Engineer: A loop phenylalanine, flanked by alanine-rich helices, marks the site on our target, nitrogen regulatory protein P-II. The binder is a nanobody, numbered sequentially along its chain.

The target sequence is: MKKIEAIIKPFKLDEVKQALLAFDVMGLTVTEAKGFGPKNARTEFYRGVGYDLDFIPAVKIEVTLDDGASGAVVEAIRQAATTGGAGDGKIFVSSVEKVVRIRTGETGRDAI

The starting nanobody is: QVQLQESGGGLVQAGGSLRLSCAASGRTFNIVYTGWFRQAPGTEREFVAAIHWPGGPAYYADSVKGRFTISIDKAKNTVYLQMNSLKPEDTAVYYCAAYVQLVGGGYQKYWGQGTQVTVSS

How do they meet?

Analyst: All structures and binding outcomes here are computed predictions, with no experimental measurement behind them. Binder Phe37 and Phe47 in the framework and Tyr59 in CDR2 gather around target Phe23. Binder Tyr33 in CDR1, with Tyr99 and Tyr107 in CDR3, lies along the target helix carrying Gln18 to Ala22. Salt bridges join binder Glu44 to target Arg109 and binder Lys109 to target Asp24. Each trial is compared with the parent sequence, meaning the best design so far.

Engineer: Evaluate the effect of p.Ala50Thr + p.Tyr99Ala on predicted affinity.

Analyst: No discernible effect is predicted, so the parent sequence stays. Ala99 still touches target Leu21 but loses the hydrogen bond to its backbone and the contact with Ala22. In CDR2, the larger Thr50 reaches target Ala22 and Phe23, which may compensate.

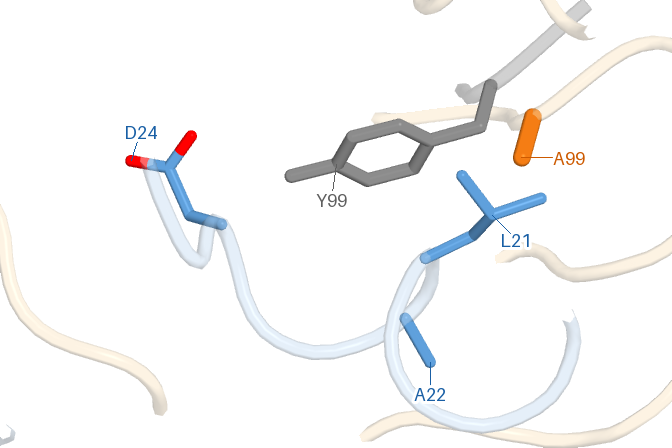
Binder p.Tyr99Ala, old side chain gray and new orange, with target Leu21, Ala22 and Asp24 in blue. These views use one predicted model apiece and draw its polar contacts as dashes; some don't hold up in repeat predictions, and the text doesn't count them.

Engineer: Is p.Tyr33Arg + p.Tyr99Pro a stronger or weaker binder than the parent sequence?

Analyst: Weaker, by prediction. Both tyrosines lie against the target helix at Ala22, and the variant cannot be placed reliably. A charged arginine and a backbone-constraining proline may be poor substitutes for those rings.

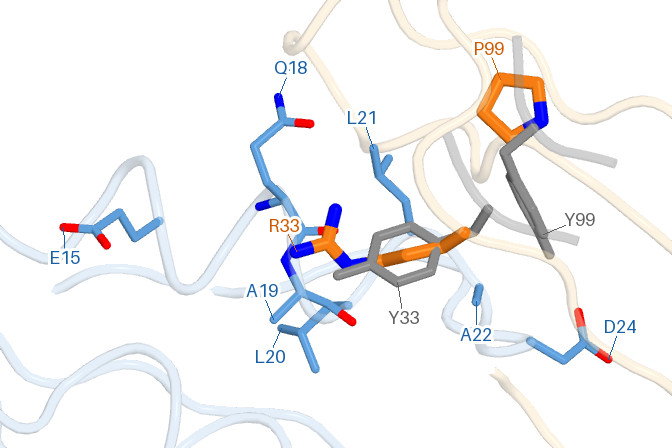
Binder p.Tyr33Arg + p.Tyr99Pro beside target Gln18, Ala19, Leu21 and Ala22.

Engineer: Report the expected binding outcome of p.Tyr33Asp + p.Lys109Thr.

Analyst: Binding is expected to be greatly impaired. No dependable arrangement emerges, but aspartate would bring charge to target Ala19 and Ala22, while threonine cannot preserve CDR3's salt bridge to target Asp24.

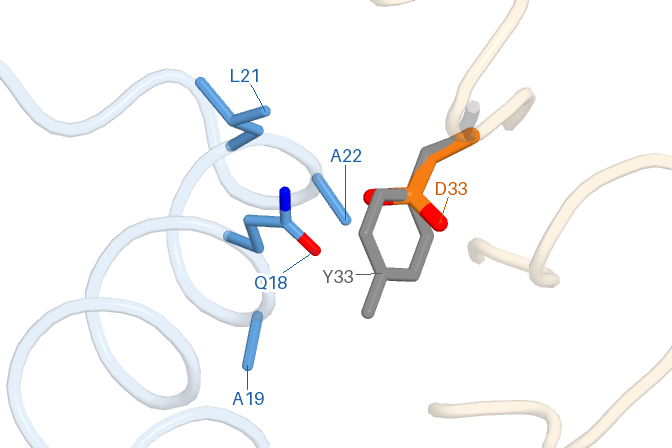
Binder p.Tyr33Asp overlaid on the parent pose, with target Gln18, Ala19 and Ala22.

Engineer: Could p.Tyr59Asp + p.Tyr99Val boost predicted binding?

Analyst: No, it is predicted to reduce binding. Binder Tyr59 rests against target Phe23, Glu75 and Ala76. The variant's geometry is uncertain, but aspartate might be repelled by Glu75, and Val99 lacks the hydroxyl for bonding to target Leu21.

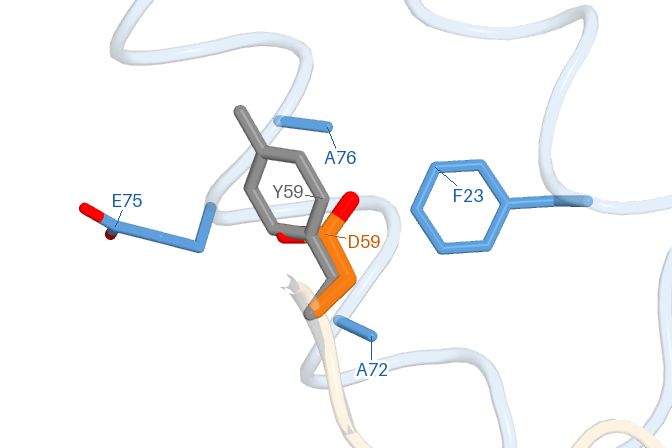
Binder p.Tyr59Asp overlaid on the parent pose, with target Phe23, Glu75 and Ala76.

Engineer: What does p.Tyr33His + p.Thr34Met do to affinity?

Analyst: Predicted affinity increases, and this becomes the parent sequence. Where Tyr33 lies against target Gln18, Ala19 and Ala22, His33 hydrogen-bonds to the Gln18 backbone and touches Leu21 and Ala22. Binder Lys109 also gains packing against target Asp24. A smaller polar ring may suit this helix, although Met34, without lasting target contact, could contribute indirectly.

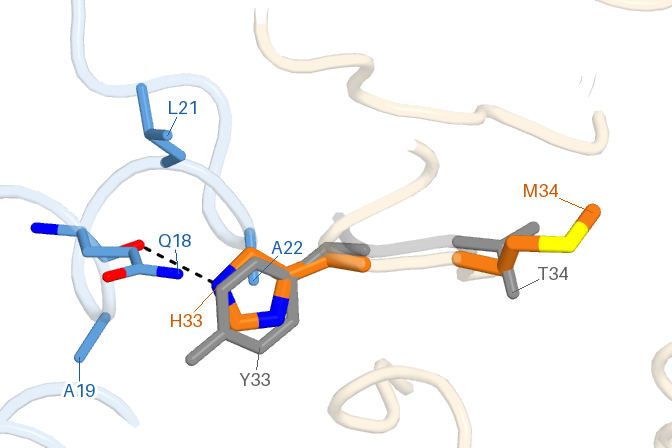
Binder p.Tyr33His + p.Thr34Met with target Gln18, Ala19, Leu21 and Ala22.

Engineer: Does p.Tyr59Asn + p.Tyr107Leu bind more strongly or more weakly than that?

Analyst: Much more weakly, as modelled, with no clear placement. In the parent sequence, Tyr59 now also hydrogen-bonds to target Gln79, and Tyr107 leans on target Leu21. Losing both rings plausibly removes support on both sides of the site.

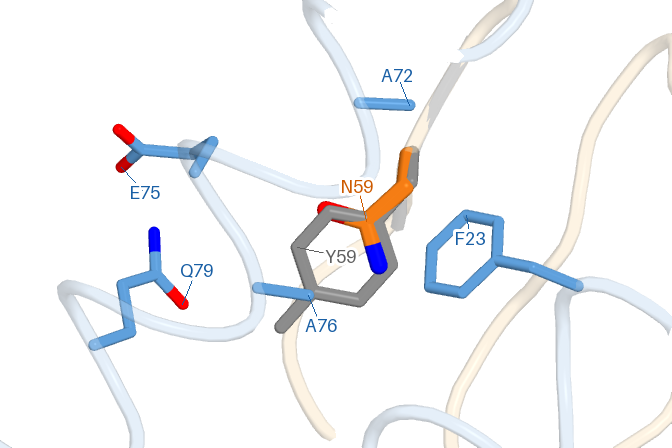
Binder p.Tyr59Asn overlaid on the parent pose, with target Phe23, Glu75 and Gln79.

Engineer: What outcome is expected for p.Tyr59Asp + p.Tyr99Phe?

Analyst: Predicted binding is severely impaired. The new contacts are unresolved, but Asp59 would again put an acid near target Glu75. Phe99 keeps a ring but lacks the hydroxyl with which Tyr99 now bonds to the backbone of target Asp24.

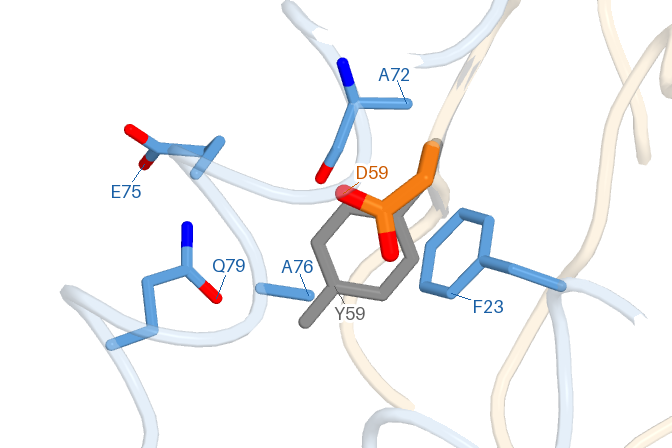
Binder p.Tyr59Asp overlaid on the parent pose, with target Phe23, Glu75 and Gln79.

Engineer: Could p.His33Met + p.Tyr59Thr strengthen modelled binding?

Analyst: No, it is expected to reduce binding sharply, and the complex has no trustworthy geometry. Methionine cannot reproduce histidine's hydrogen bond to target Gln18, and threonine is probably too short to cover target Phe23 and Ala76.

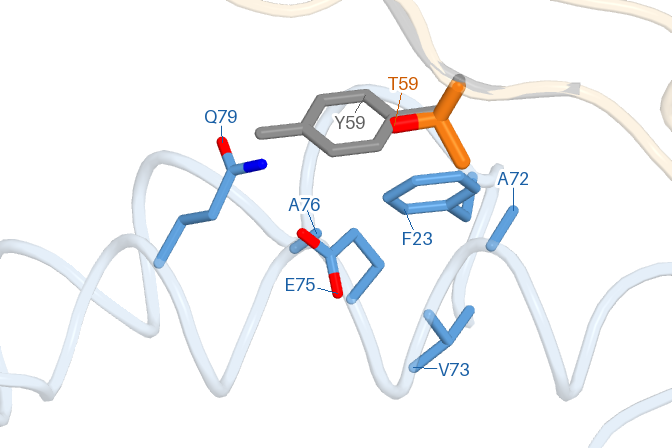
Binder p.Tyr59Thr overlaid on the parent pose, with target Phe23, Glu75 and Ala76.

Engineer: Evaluate p.His33Ser + p.Tyr59Leu + p.Tyr107Lys for predicted affinity.

Analyst: Computed affinity falls steeply. The substitutions remove rings that touch target Ala22, Phe23 and Leu21, respectively. Lost packing is a reasonable guess, though the replacements cannot be located with confidence.

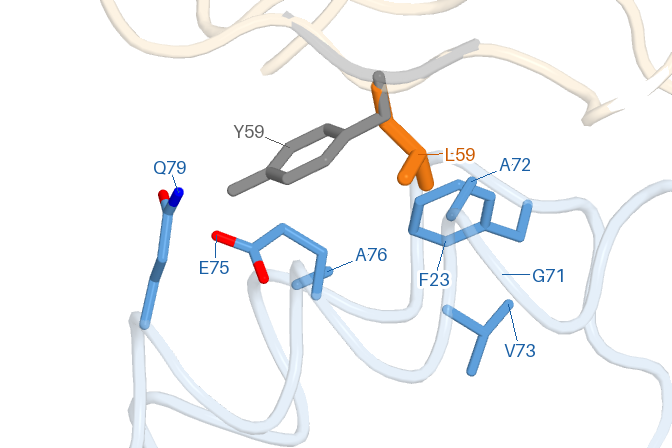
Binder p.Tyr59Leu overlaid on the parent pose, with target Phe23, Glu75 and Ala76.

Engineer: Is p.His33Tyr + p.Ala50Pro + p.Tyr59Leu stronger or weaker?

Analyst: Far weaker in the prediction, with no settled binding mode. Position 33 reverts to tyrosine, and position 59 again loses its ring beside target Phe23. Binder Ala50 only grazes target Ala22, but proline there could distort the nanobody's own strand.

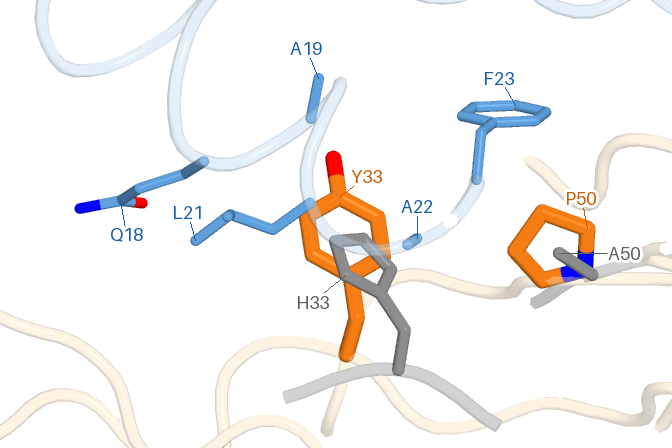
Binder p.His33Tyr + p.Ala50Pro with target Gln18, Ala22 and Phe23.

Engineer: Report the expected outcome of p.Tyr59Ser + p.Tyr99Met.

Analyst: Modelled binding is much impaired. Ser59 is probably too small to replace the ring against target Phe23, and Met99 cannot keep tyrosine's hydrogen bond to target Asp24. Without a credible structure, both explanations remain inferences.

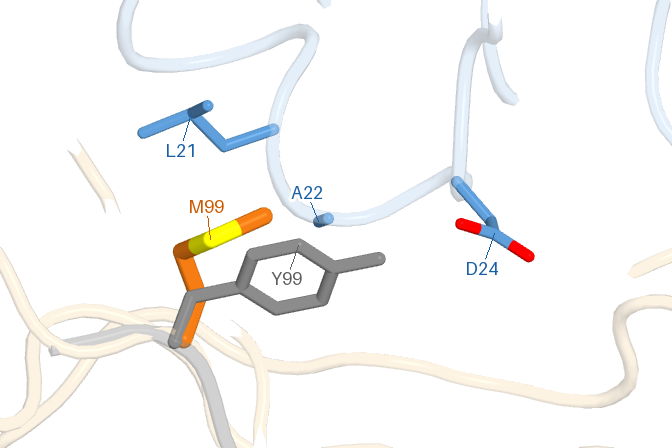
Binder p.Tyr99Met overlaid on the parent pose, with target Leu21, Ala22 and Asp24.

Engineer: Could p.Pro57Arg + p.Tyr59Gln + p.Tyr99Trp boost binding?

Analyst: No, a large loss is predicted, and the fit is undetermined. Pro57 in CDR2 only brushes target Gln79. Gln59 gives up an aromatic face, while Trp99 might crowd target Leu21 and Ala22, but the effects cannot be separated.

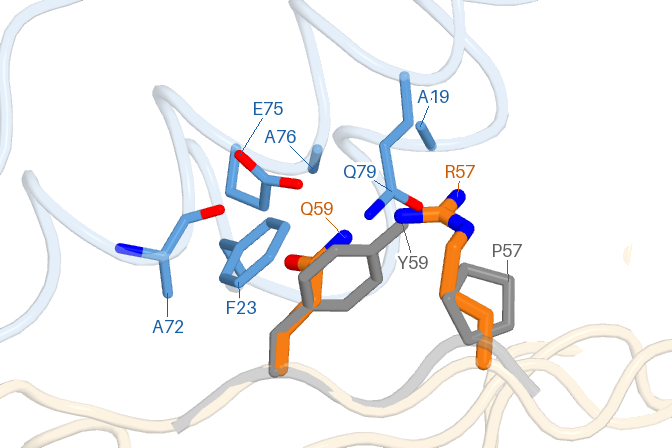
Binder p.Pro57Arg + p.Tyr59Gln overlaid on the parent pose, with target Phe23, Glu75 and Gln79.

Engineer: How does p.Val32Leu + p.Tyr59Phe + p.Tyr99Asn affect affinity?

Analyst: Modelled affinity increases, and all three substitutions carry forward. Phe59 keeps the packing against target Phe23, Glu75 and Ala76, and touches Gln79 instead of hydrogen-bonding to it. Asn99 gives up target Ala22 and Asp24 but stays against Leu21 and bonds to its backbone. In CDR1, Leu32 trades valine's contact with target Gln18 for a faint one with Leu21. Binder Lys109 exchanges packing against target Asp24 for a hydrogen bond to the Phe23 backbone. No single substitution earns the credit, but the hydroxyl at 59 appears dispensable.

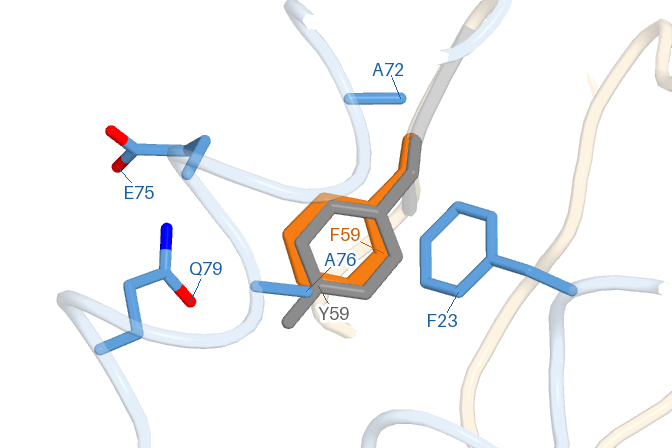
Binder p.Tyr59Phe with target Phe23, Glu75, Ala76 and Gln79.

Engineer: Is p.Leu32Ala + p.Phe59Tyr stronger or weaker than this parent sequence?

Analyst: It is predicted to be weaker. Tyr59 recovers its hydrogen bond to target Gln79, and binder Glu44 regains a salt bridge to target Arg109 that the parent sequence lacks. Ala32 loses only a marginal touch on target Leu21, so the contacts do not explain the decline.

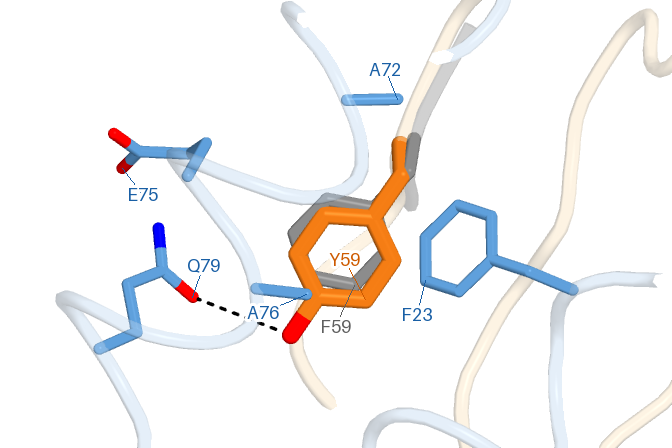
Binder p.Phe59Tyr with target Phe23, Glu75, Ala76 and Gln79.

Engineer: What is the expected outcome of p.Thr28Ile + p.Pro57Leu?

Analyst: Binding is expected to improve, making this the parent sequence. Position 28 in CDR1 has no persistent target contact either way, and Leu57 rests on target Gln79, as Pro57 does by this stage. Elsewhere, binder Leu32 gains target Gln18, binder His33 gains target Ala19, and the Glu44 salt bridge returns, while binder Phe59 loses target Gln79. The benefit may come from the interface resettling.

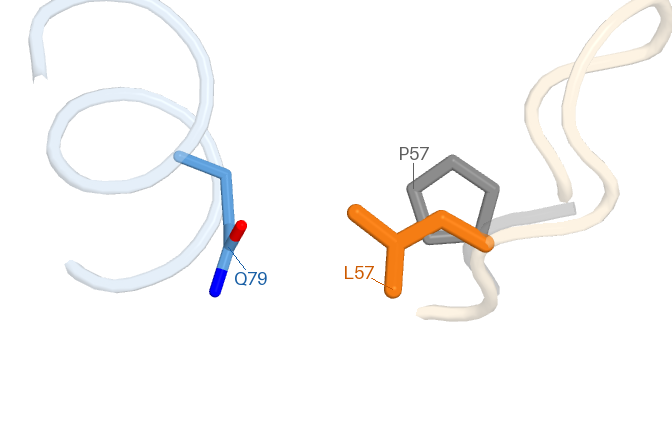
Binder p.Pro57Leu beside target Gln79.

Engineer: Could p.His33Tyr + p.Phe59Thr tighten binding?

Analyst: No, it is predicted to weaken binding greatly, leaving the orientation in doubt. Tyrosine adds bulk where His33 now sits against target Ala19 and Ala22, and threonine probably leaves target Phe23 less well covered.

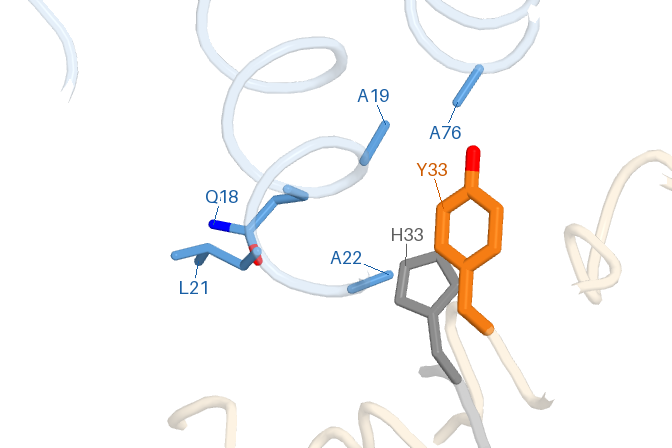
Binder p.His33Tyr with target Gln18, Ala19 and Ala22.

Engineer: Evaluate the effect of p.Leu32Phe + p.Phe59Arg + p.Tyr107Phe.

Analyst: Predicted affinity drops heavily, and no convincing complex emerges. Binder Leu32 and Tyr107 both touch target Gln18, the tyrosine also through a hydrogen bond that phenylalanine cannot make. Arg59 could in principle pair with target Glu75, but would sacrifice the ring against Phe23.

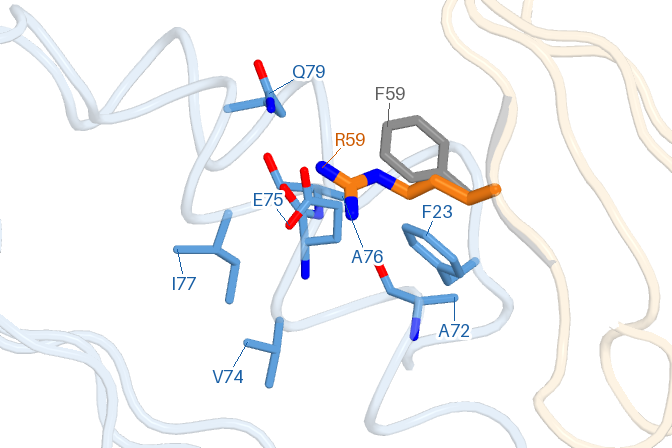
Binder p.Phe59Arg overlaid on the parent pose, with target Phe23, Glu75 and Ala76.

Engineer: Is p.Asn99Glu + p.Tyr107Phe a stronger or weaker binder?

Analyst: Much weaker, as computed. Its contacts are uncertain, but neither new side chain ordinarily donates a hydrogen bond. The links to the backbone of target Leu21 and to target Gln18 would probably both go.

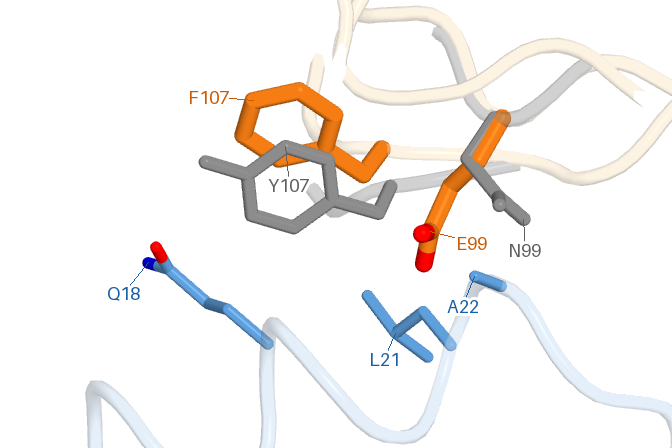
Binder p.Asn99Glu + p.Tyr107Phe overlaid on the parent pose, with target Gln18, Leu21 and Ala22.

Engineer: Report the expected outcome of p.Leu32Ile + p.Leu57Arg + p.Tyr107His.

Analyst: Binding is expected to be impaired. Ile32 keeps the contact with target Gln18, and Arg57 stays against target Gln79 and adds a hydrogen bond. His107, however, loses tyrosine's hold on target Gln18 and Leu21, which may outweigh that gain.

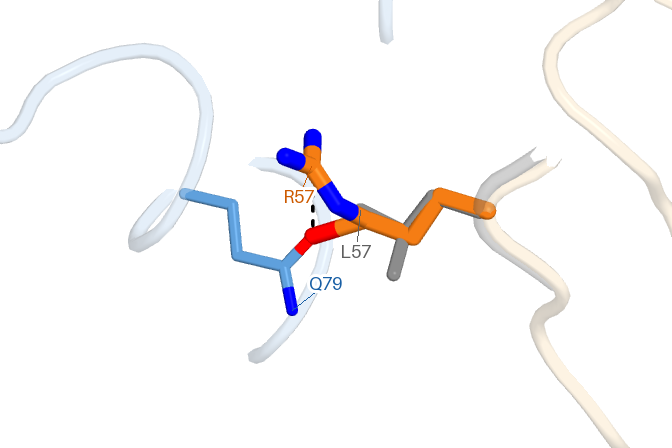
Binder p.Leu57Arg beside target Gln79.

Engineer: Which design is best overall?

Analyst: The one carrying p.Thr28Ile + p.Val32Leu + p.Tyr33His + p.Thr34Met + p.Pro57Leu + p.Tyr59Phe + p.Tyr99Asn. It is predicted to bind far better than the start, with moderate confidence in the modelled interface.

Its sequence is: QVQLQESGGGLVQAGGSLRLSCAASGRIFNILHMGWFRQAPGTEREFVAAIHWPGGLAFYADSVKGRFTISIDKAKNTVYLQMNSLKPEDTAVYYCAANVQLVGGGYQKYWGQGTQVTVSS

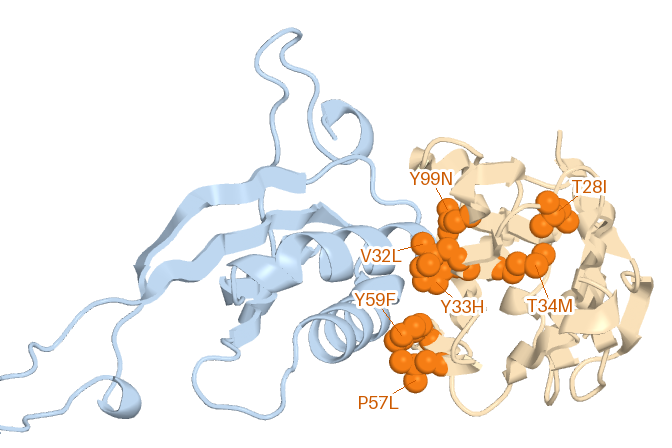
The whole final complex, target pale blue and binder pale orange, with side chains that differ from the start as orange spheres.

Engineer: What does this target want from a binder?

Analyst: The predictions favor aromatic cover for target Phe23, supplied by binder Phe37, Phe47 and a phenylalanine or tyrosine at 59. Along the target helix from Gln18 to Ala22, they favor packing mixed with hydrogen bonding: binder Leu32 against Gln18, His33 over the alanines, Asn99 bonded to the Leu21 backbone, and Tyr107 spanning Gln18 and Leu21. Binder Leu57 adds packing against target Gln79.

Polar framework contacts complete the interface: binder Glu44 and Arg45 engage target Arg109, Arg45 also pairs with target Asp24, and binder Asp62 meets target Gly68 backbone to backbone. No trial varies these, or binder Phe37 and Phe47.

The predictions argue against nonaromatic residues at binder position 59, against arginine or aspartate at 33, and against replacing Tyr107, since every such variant fares worse. Because substitutions always come in groups, these preferences are inferences. They favor keeping the rings at 59 and 107, with compact polar side chains at 33 and 99.